# Comparing minibinder variants against an MmcB family DNA repair protein

The target is an MmcB family DNA repair protein from Alphaproteobacteria.

Target sequence: MESGDVRRGVFRWLVRAGVMPLAEVSLGCGRRADVLGADTAGRLTLVEIKVSLADLRGDRKWPDYLDWCDRFFWAVPEPLAAAVVGEAFAPERTGVLVADRYDAALIRDAPWLPLSAARRKAETLRFARAAACRLAVASDPEMMAFADA

Starting binder sequence: MERRLTLRELLRKMREMERLVREALEGGPEEEEAAFERAARIAAEIVARLPGYKEVMRRFSERLERKYGSRASLFLRVAVLVGEGLDEERRRQ

Structure prediction before any mutation:
């Protein structure tokens, strides 16, 4: 199961929940989220995709994301589901989605740990600008040369 | 070892799991999580009390996929996997 397959199921789950997602989103701290989504209130959901237990167990930097989203999910393929439940992986801070290329199932919802109003405003604007840029380039690929500046 | 499930008991549990699948598909994240927790506990009972549960649950998953789509079959398969973990944990205590 490749990470792109997991991402496809994650996107579908998020959209059904009213959360509009982008892949590979740069955050104010300089890190890149696998998936970031915004709901109608501007609340930010961050999803990190792990396709092996080694990658999941070895991730020591994931807490850096907690200051840049209102809630955080791990997303894993089906073979990892039992291990994630058994090892929990910070259950008071994180939720868990199990996904394949068609869908996702929610195993554990994430707690809401709200950003400050100032941080949420800045990161929501960053998200909106990223989305707008991708749309502009998609409709006019020649703009990609300008976007590198 | 716990007493084996009768066919009537198994069918009742499977009907309840199907109802939970529908609730998860129709609800928001809070309803989906609650449905999943309950489905996993039912799955743990089936795992503990039904020899050959894997084939039964596989066929059930395929039926739910035909009826409700791939999200339903994923939900059920993951509930069974988690139920296996819950049963294993219970046995160690």
């Amino acid at each position: 199961m490749e990470s792109g397959d997991v991402r496809r199921g994650v996107f579908r789950w998020l959209v059904r929940a009213g959360v509009m997602p982008l892949a590979e989103v740069s955050l104010g701290c300089g890190r890149r989220a696998d998936v970031l989504g915004a709901d109608t209130a501007g609340r930010l959901t961050l999803v990190e995709i792990k396709v092996s237990l080694a990658d999941l167990r070895g991730d020591r930097k994931w807490p850096d994301y907690l200051d840049w989203c209102d809630r955080f999910f791990w997303a894993v393929p089906e073979p990892l589901a039992a291990a994630v439940v058994g090892e929990a992986f910070a259950p008071e801070r994180t939720g868990v989605l199990v996904a394949d290329r068609y869908d996702a199932a929610l195993i554990r919802d994430a707690p809401w740990l709200p950003l400050s109003a100032a941080r949420r405003k800045a990161e929501t604007l960053r998200f909106a600008r990223a989305a707008a840029c991708r749309l502009a380039v998609a409709s006019d690929p020649e703009m990609m040369a300008f976007a590198d500046a | 070892m716990e007493r084996r499930l009768t066919l009537r008991e198994l069918l009742r549990k499977m009907r309840e799991m199907e109802r939970l699948v529908r609730e998860a598909l129709e609800g928001g994240p809070e309803e989906e999580e609650a449905a999943f927790e309950r489905a996993a506990r039912i799955a743990a009972e089936i795992v503990a009390r039904l020899p050959g549960y894997k084939e039964v649950m596989r066929r059930f998953s395929e039926r739910l996929e035909r009826k409700y789509g791939s999200r339903a079959s994923l939900f059920l398969r993951v509930a069974v996997l988690v139920g296996e973990g819950l049963d294993e944990e219970r046995r160690r205590q």

All structures and binding effects described here are computed, and none has been tested by experiment.

Mutant 1. S70->Y replaces a serine in binder helix 4 that hydrogen-bonds to target D103. The mutant shows better predicted binding than the starting design and becomes the current lead. Y70 hydrogen-bonds to target D100 instead and rests against D100 and Y102. The ring probably helps by covering more surface while keeping a polar group for an aspartate, although several contacts elsewhere also shift.

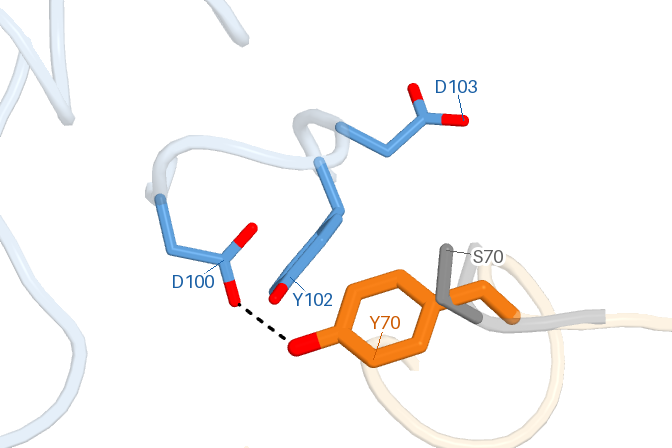
S70->Y beside target D100, Y102 and D103, with the old side chain in gray, the new one in orange and target residues in blue. Throughout, dashed lines are the polar contacts of just the one model drawn; the discussion ignores those that don't recur across predictions.

Mutant 2. E33->K reverses the charge of a helix 2 glutamate that lies against target R108 and D109, close to the latter's negative charge. Predicted affinity falls far below that of the current lead, and the mutation is dropped. K33 still touches D109 but leaves R108, while binder R77 loses its salt bridge to target D100 and binder L74 loses contact with target E78. Repulsion from R108 may outweigh any attraction to D109, so consider all the neighbors before reversing a charge.

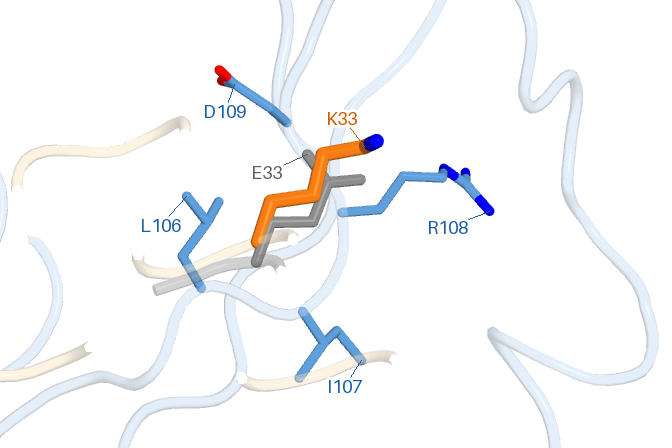
E33->K with target L106, I107, R108 and D109.

Mutant 3. E32->K alters the adjacent glutamate, which hydrogen-bonds to target W13 and the backbone of target L106, and also leans on L106. According to the model, the mutation sharply decreases binding, so the current lead stands. The binder can no longer be placed reliably, leaving no new contacts to inspect. A long, positive side chain may be a poor match for a site that offers hydrogen-bond donors.

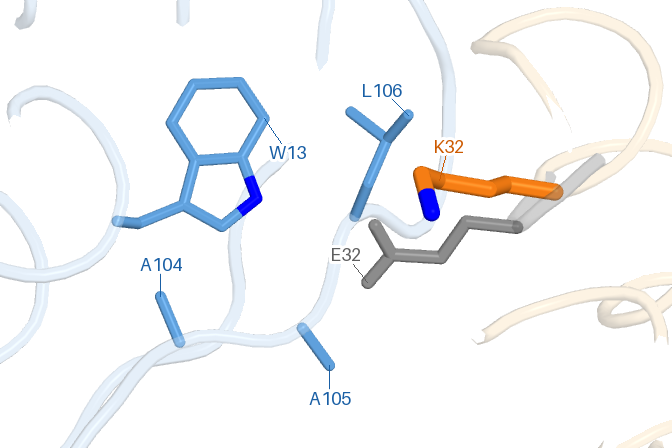
E32->K with target W13, A104, A105 and L106.

Mutant 4. Y70->W and L74->H come together in helix 4, where Y70 meets target D100 and Y102, and L74 lies across target E78, D103, A104 and A105. The pair shows much poorer predicted binding and is set aside. No dependable bound arrangement emerges. Tryptophan may be too bulky, or histidine too polar for the leucine's place, but the effects cannot be separated.

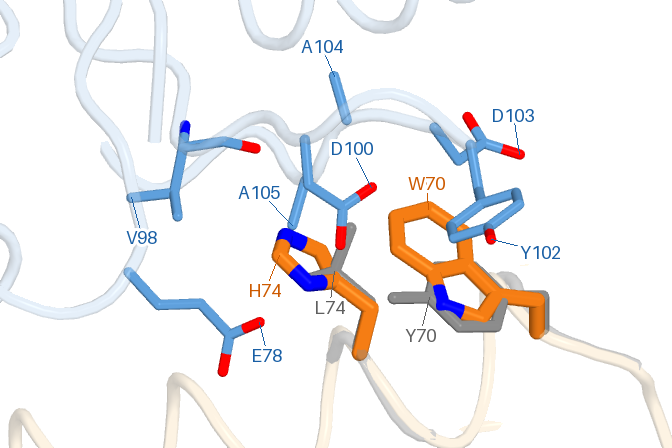
Y70->W and L74->H, overlaid on the earlier pose, near target E78, D100, Y102, D103 and A104.

Mutant 5. E32->R and F36->I change two helix 2 residues, the first touching target W13 and L106 and the second touching target I107. Modeled affinity is greatly diminished, and the current lead is kept. The binder's position is again uncertain. Arginine may share lysine's difficulty at position 32, though the shorter, branched side chain at 36 could also contribute.

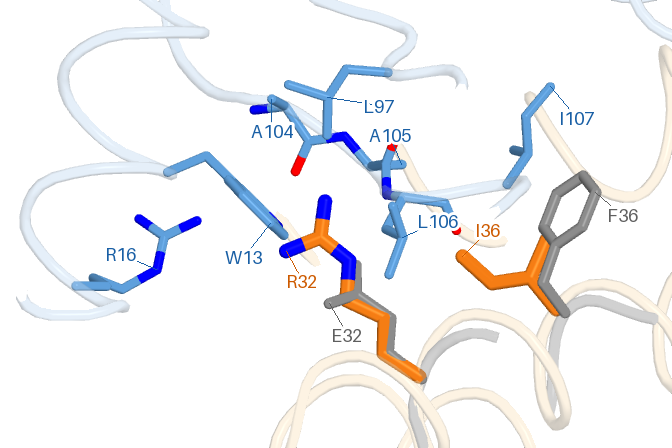
E32->R and F36->I, overlaid on the earlier pose, near target W13, R16, L106 and I107.

Mutant 6. Y70->H puts a smaller ring in place of the tyrosine that hydrogen-bonds to target D100 and touches Y102. In the model, this leaves binding about the same, and the current lead keeps its tyrosine. H70 reproduces the hydrogen bond and the packing against both residues. A ring with a hydrogen-bonding group seems sufficient, with no need for tyrosine in particular.

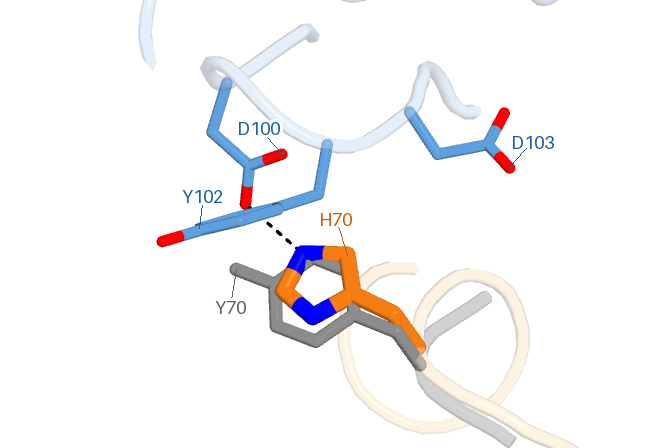
Y70->H with target D100, Y102 and D103.

Mutant 7. Y70->P removes that ring from target D100 and Y102, while R71->K shortens a helix 4 residue lying against target D103 and the similarly charged R16. This mutant shows poorer predicted binding and is not kept. P70 touches only Y102, while K71 keeps D103, leaves R16 and hydrogen-bonds to the backbone of target A104. The lost bond to D100 and proline's backbone constraints are plausible causes, but neither mutation is tested alone.

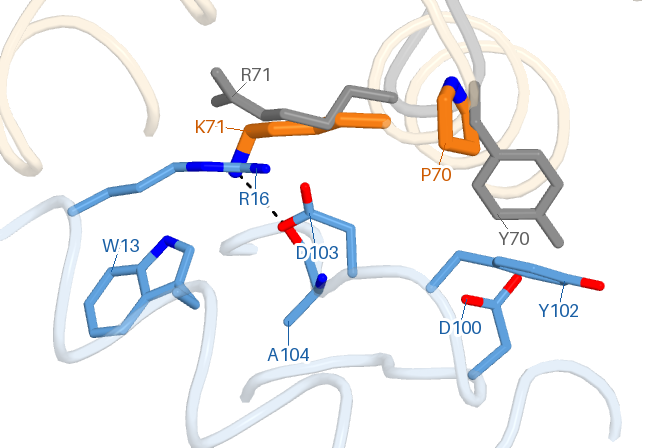
Y70->P and R71->K with target R16, D100, Y102, D103 and A104.

Mutant 8. Y70->L offers a purely nonpolar side chain to the tyrosine's partners, target D100 and Y102. Computed affinity drops steeply, so the current lead is unchanged. The model finds no trustworthy placement for the binder. Serine, tyrosine and histidine each hydrogen-bond to a target aspartate here, which leucine's side chain cannot do. That is probably only part of the reason, since the proline mutant also lacks the bond and suffers less.

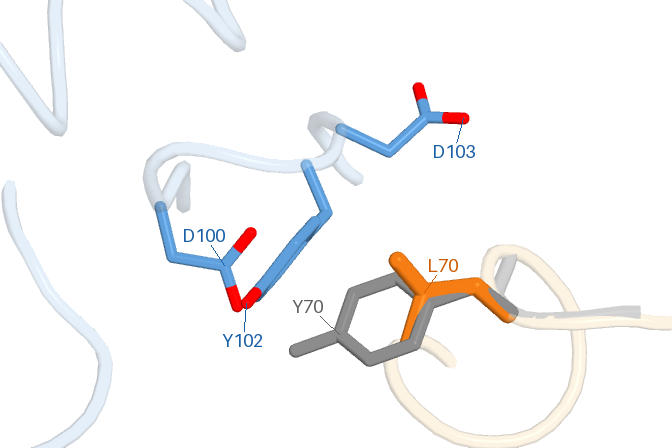
Y70->L, overlaid on the earlier pose, with target D100, Y102 and D103.

Mutant 9. F36->M changes the helix 2 contact with target I107, and R71->V changes the helix 4 contact with target R16 and D103. Together they are predicted to decrease binding greatly, and the pair is discarded. The bound geometry is too uncertain to interpret. Valine is short and favors helices less than arginine does, but this mutant alone cannot tell us which mutation is responsible.

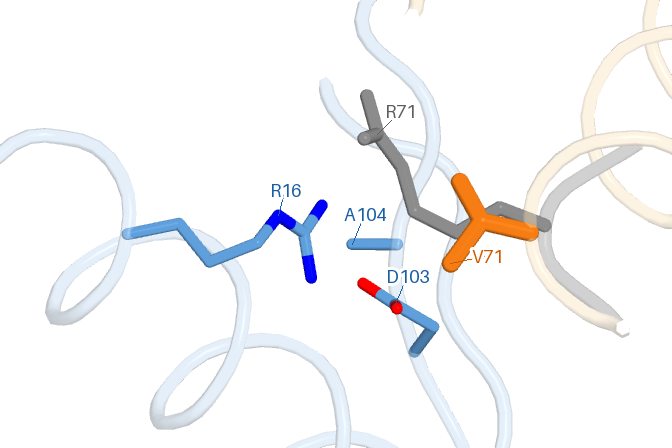
R71->V with target R16, D103 and A104.

Mutant 10. E32->Q neutralizes the glutamate bonded to target W13 and L106, and R71->K replaces the arginine beside target R16 and D103. The mutant shows essentially unchanged predicted binding, so the current lead stays. Q32 still rests on L106 but loses the hydrogen bonds, and K71 touches only D103. Unless the mutations offset each other, those bonds are dispensable, suggesting that mutant 3 suffers more from gaining lysine than from losing glutamate. Lysine's apparent tolerance at 71 also points toward proline as the problem in mutant 7.

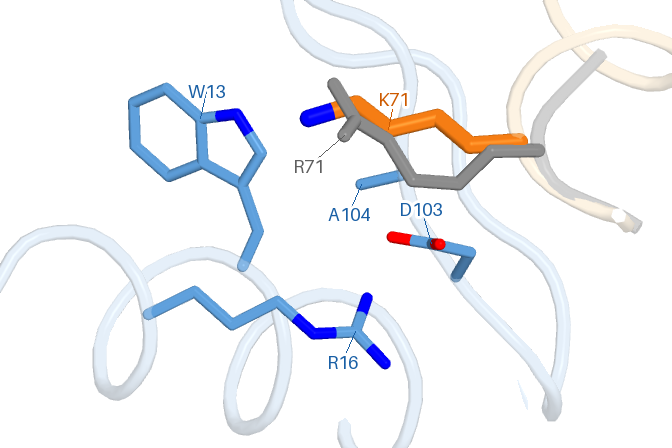
R71->K with target W13, R16, D103 and A104.

Mutant 11. V82->M lengthens a helix 4 residue that sits against A81 and V85 on a target helix. Predicted affinity is lower than that of the current lead, and valine stays. M82 keeps V85 but loses A81. Binder L74 also parts from target E78, and binder R77 loses its salt bridge to target D100, so the longer side chain may nudge helix 4 out of position.

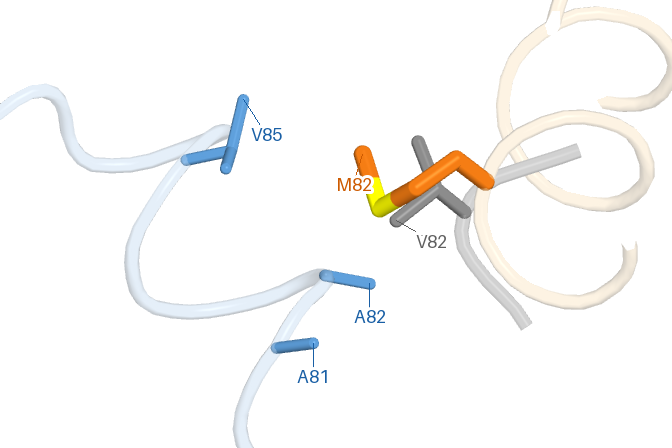
V82->M with target A81, A82 and V85.

Mutant 12. R71->A trims the side chain touching target R16 and D103, while V78->L enlarges a helix 4 residue resting on V98 in a target strand. The model predicts a large decrease in binding, and neither mutation is retained. It does not settle on a reliable complex. Lost packing at 71, crowding at 78, or both could account for this.

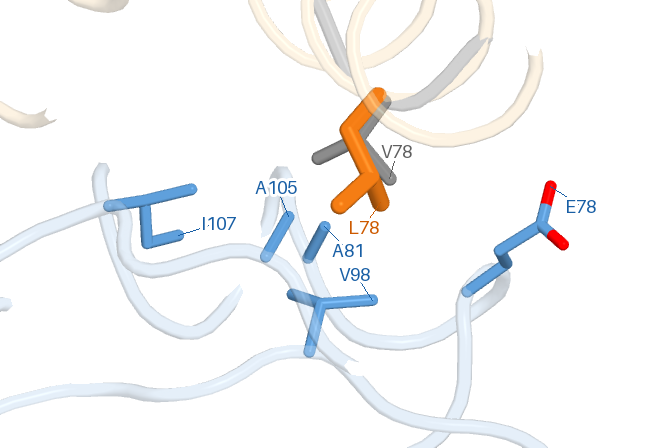
V78->L, overlaid on the earlier pose, with target E78, A81, V98, A105 and I107.

Mutant 13. F36->M, now alone, replaces the helix 2 ring that contacts target I107. This mutant shows far better predicted binding and becomes the current lead. M36 only grazes target A105, L106 and I107, so its own contacts do not explain the gain. Elsewhere, binder P29 meets target W13, binder E33 hydrogen-bonds to the backbone of target D109, and binder V78 reaches target A105, although binder V82 leaves target A81. Flexible methionine may let both helices settle more comfortably. The loss in mutant 9 therefore appears to come from R71->V, alone or in combination.

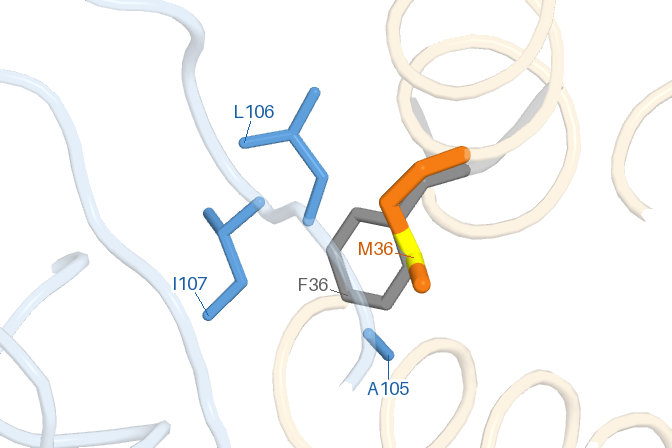
F36->M with target A105, L106 and I107.

Mutant 14. L86->A and E89->P lie late in binder helix 4, where L86 has no consistent target contact and E89 just brushes target G86. Predicted affinity stays near that of the current lead, and the pair is not adopted. Neither new residue makes lasting contact with the target. Even proline seems tolerated here, probably because it lies beyond the helix's main binding stretch.

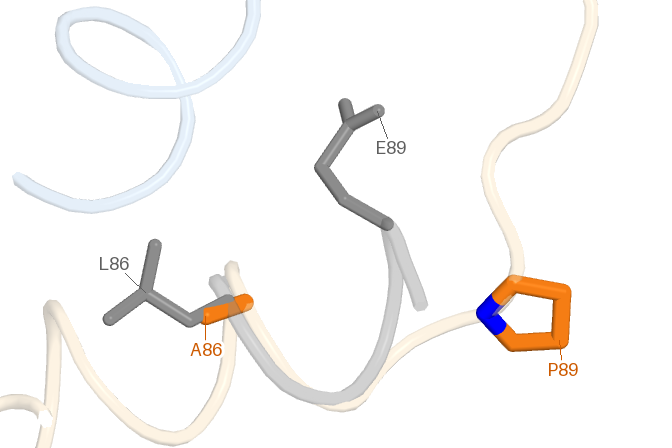
L86->A and E89->P, with the earlier binder overlaid on the new pose and no target residue close enough to draw.

Mutant 15. E30->A and E33->A remove two negative charges from helix 2. E30 has no stable target contact, whereas E33 touches target R108 and D109, bonding to the D109 backbone while sitting near its negative side chain. According to the model, the pair increases binding, and this mutant becomes the current lead. A30 lightly brushes D109, and A33 rests on target L106. Reduced repulsion from D109 and alanine's preference for helices may both help, without placing a positive charge beside R108 as mutant 2 does. Neither mutation can be credited alone.

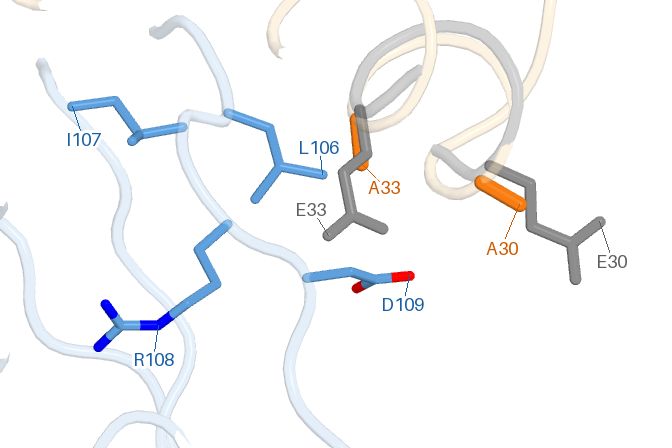
E30->A and E33->A with target L106, I107, R108 and D109.

Mutant 15 is the best design of the series, carrying E30->A, E33->A, F36->M and S70->Y. Its predicted binding is far better than that of the starting design, and its interface is modeled with confidence.

Final binder sequence: MERRLTLRELLRKMREMERLVREALEGGPAEEAAAMERAARIAAEIVARLPGYKEVMRRFSERLERKYGYRASLFLRVAVLVGEGLDEERRRQ

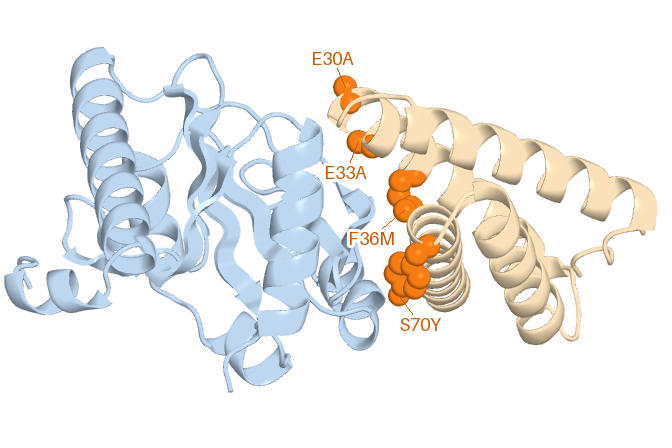
The whole final complex, with the target in pale blue, the binder in pale orange and side chains that differ from the start as orange spheres.

Against this target, the predictions favor a binder that lays two helices over the strand residues from V98 to I107 and their helical neighbors. On binder helix 2, P29 and E32 meet target W13, while E32 and A33 meet target L106. Glutamine appears acceptable at 32, methionine is strongly preferred to phenylalanine at 36, and alanines at 30 and 33 are favored as a pair. Positive charge at 32 or 33 is best avoided.

On binder helix 4, the predictions favor tyrosine or histidine at 70, to hydrogen-bond with target D100 and lie against Y102, and a long side chain such as arginine or lysine at 71, beside target D103. Binder R77 forms a salt bridge with target E78, while binder L74, V78, L81 and V82 supply nonpolar packing. Avoid leucine at 70, valine at 71 and methionine at 82. Proline or tryptophan at 70, alanine at 71, histidine at 74 and leucine at 78 also deserve caution, though the predictions against them come only from paired mutations.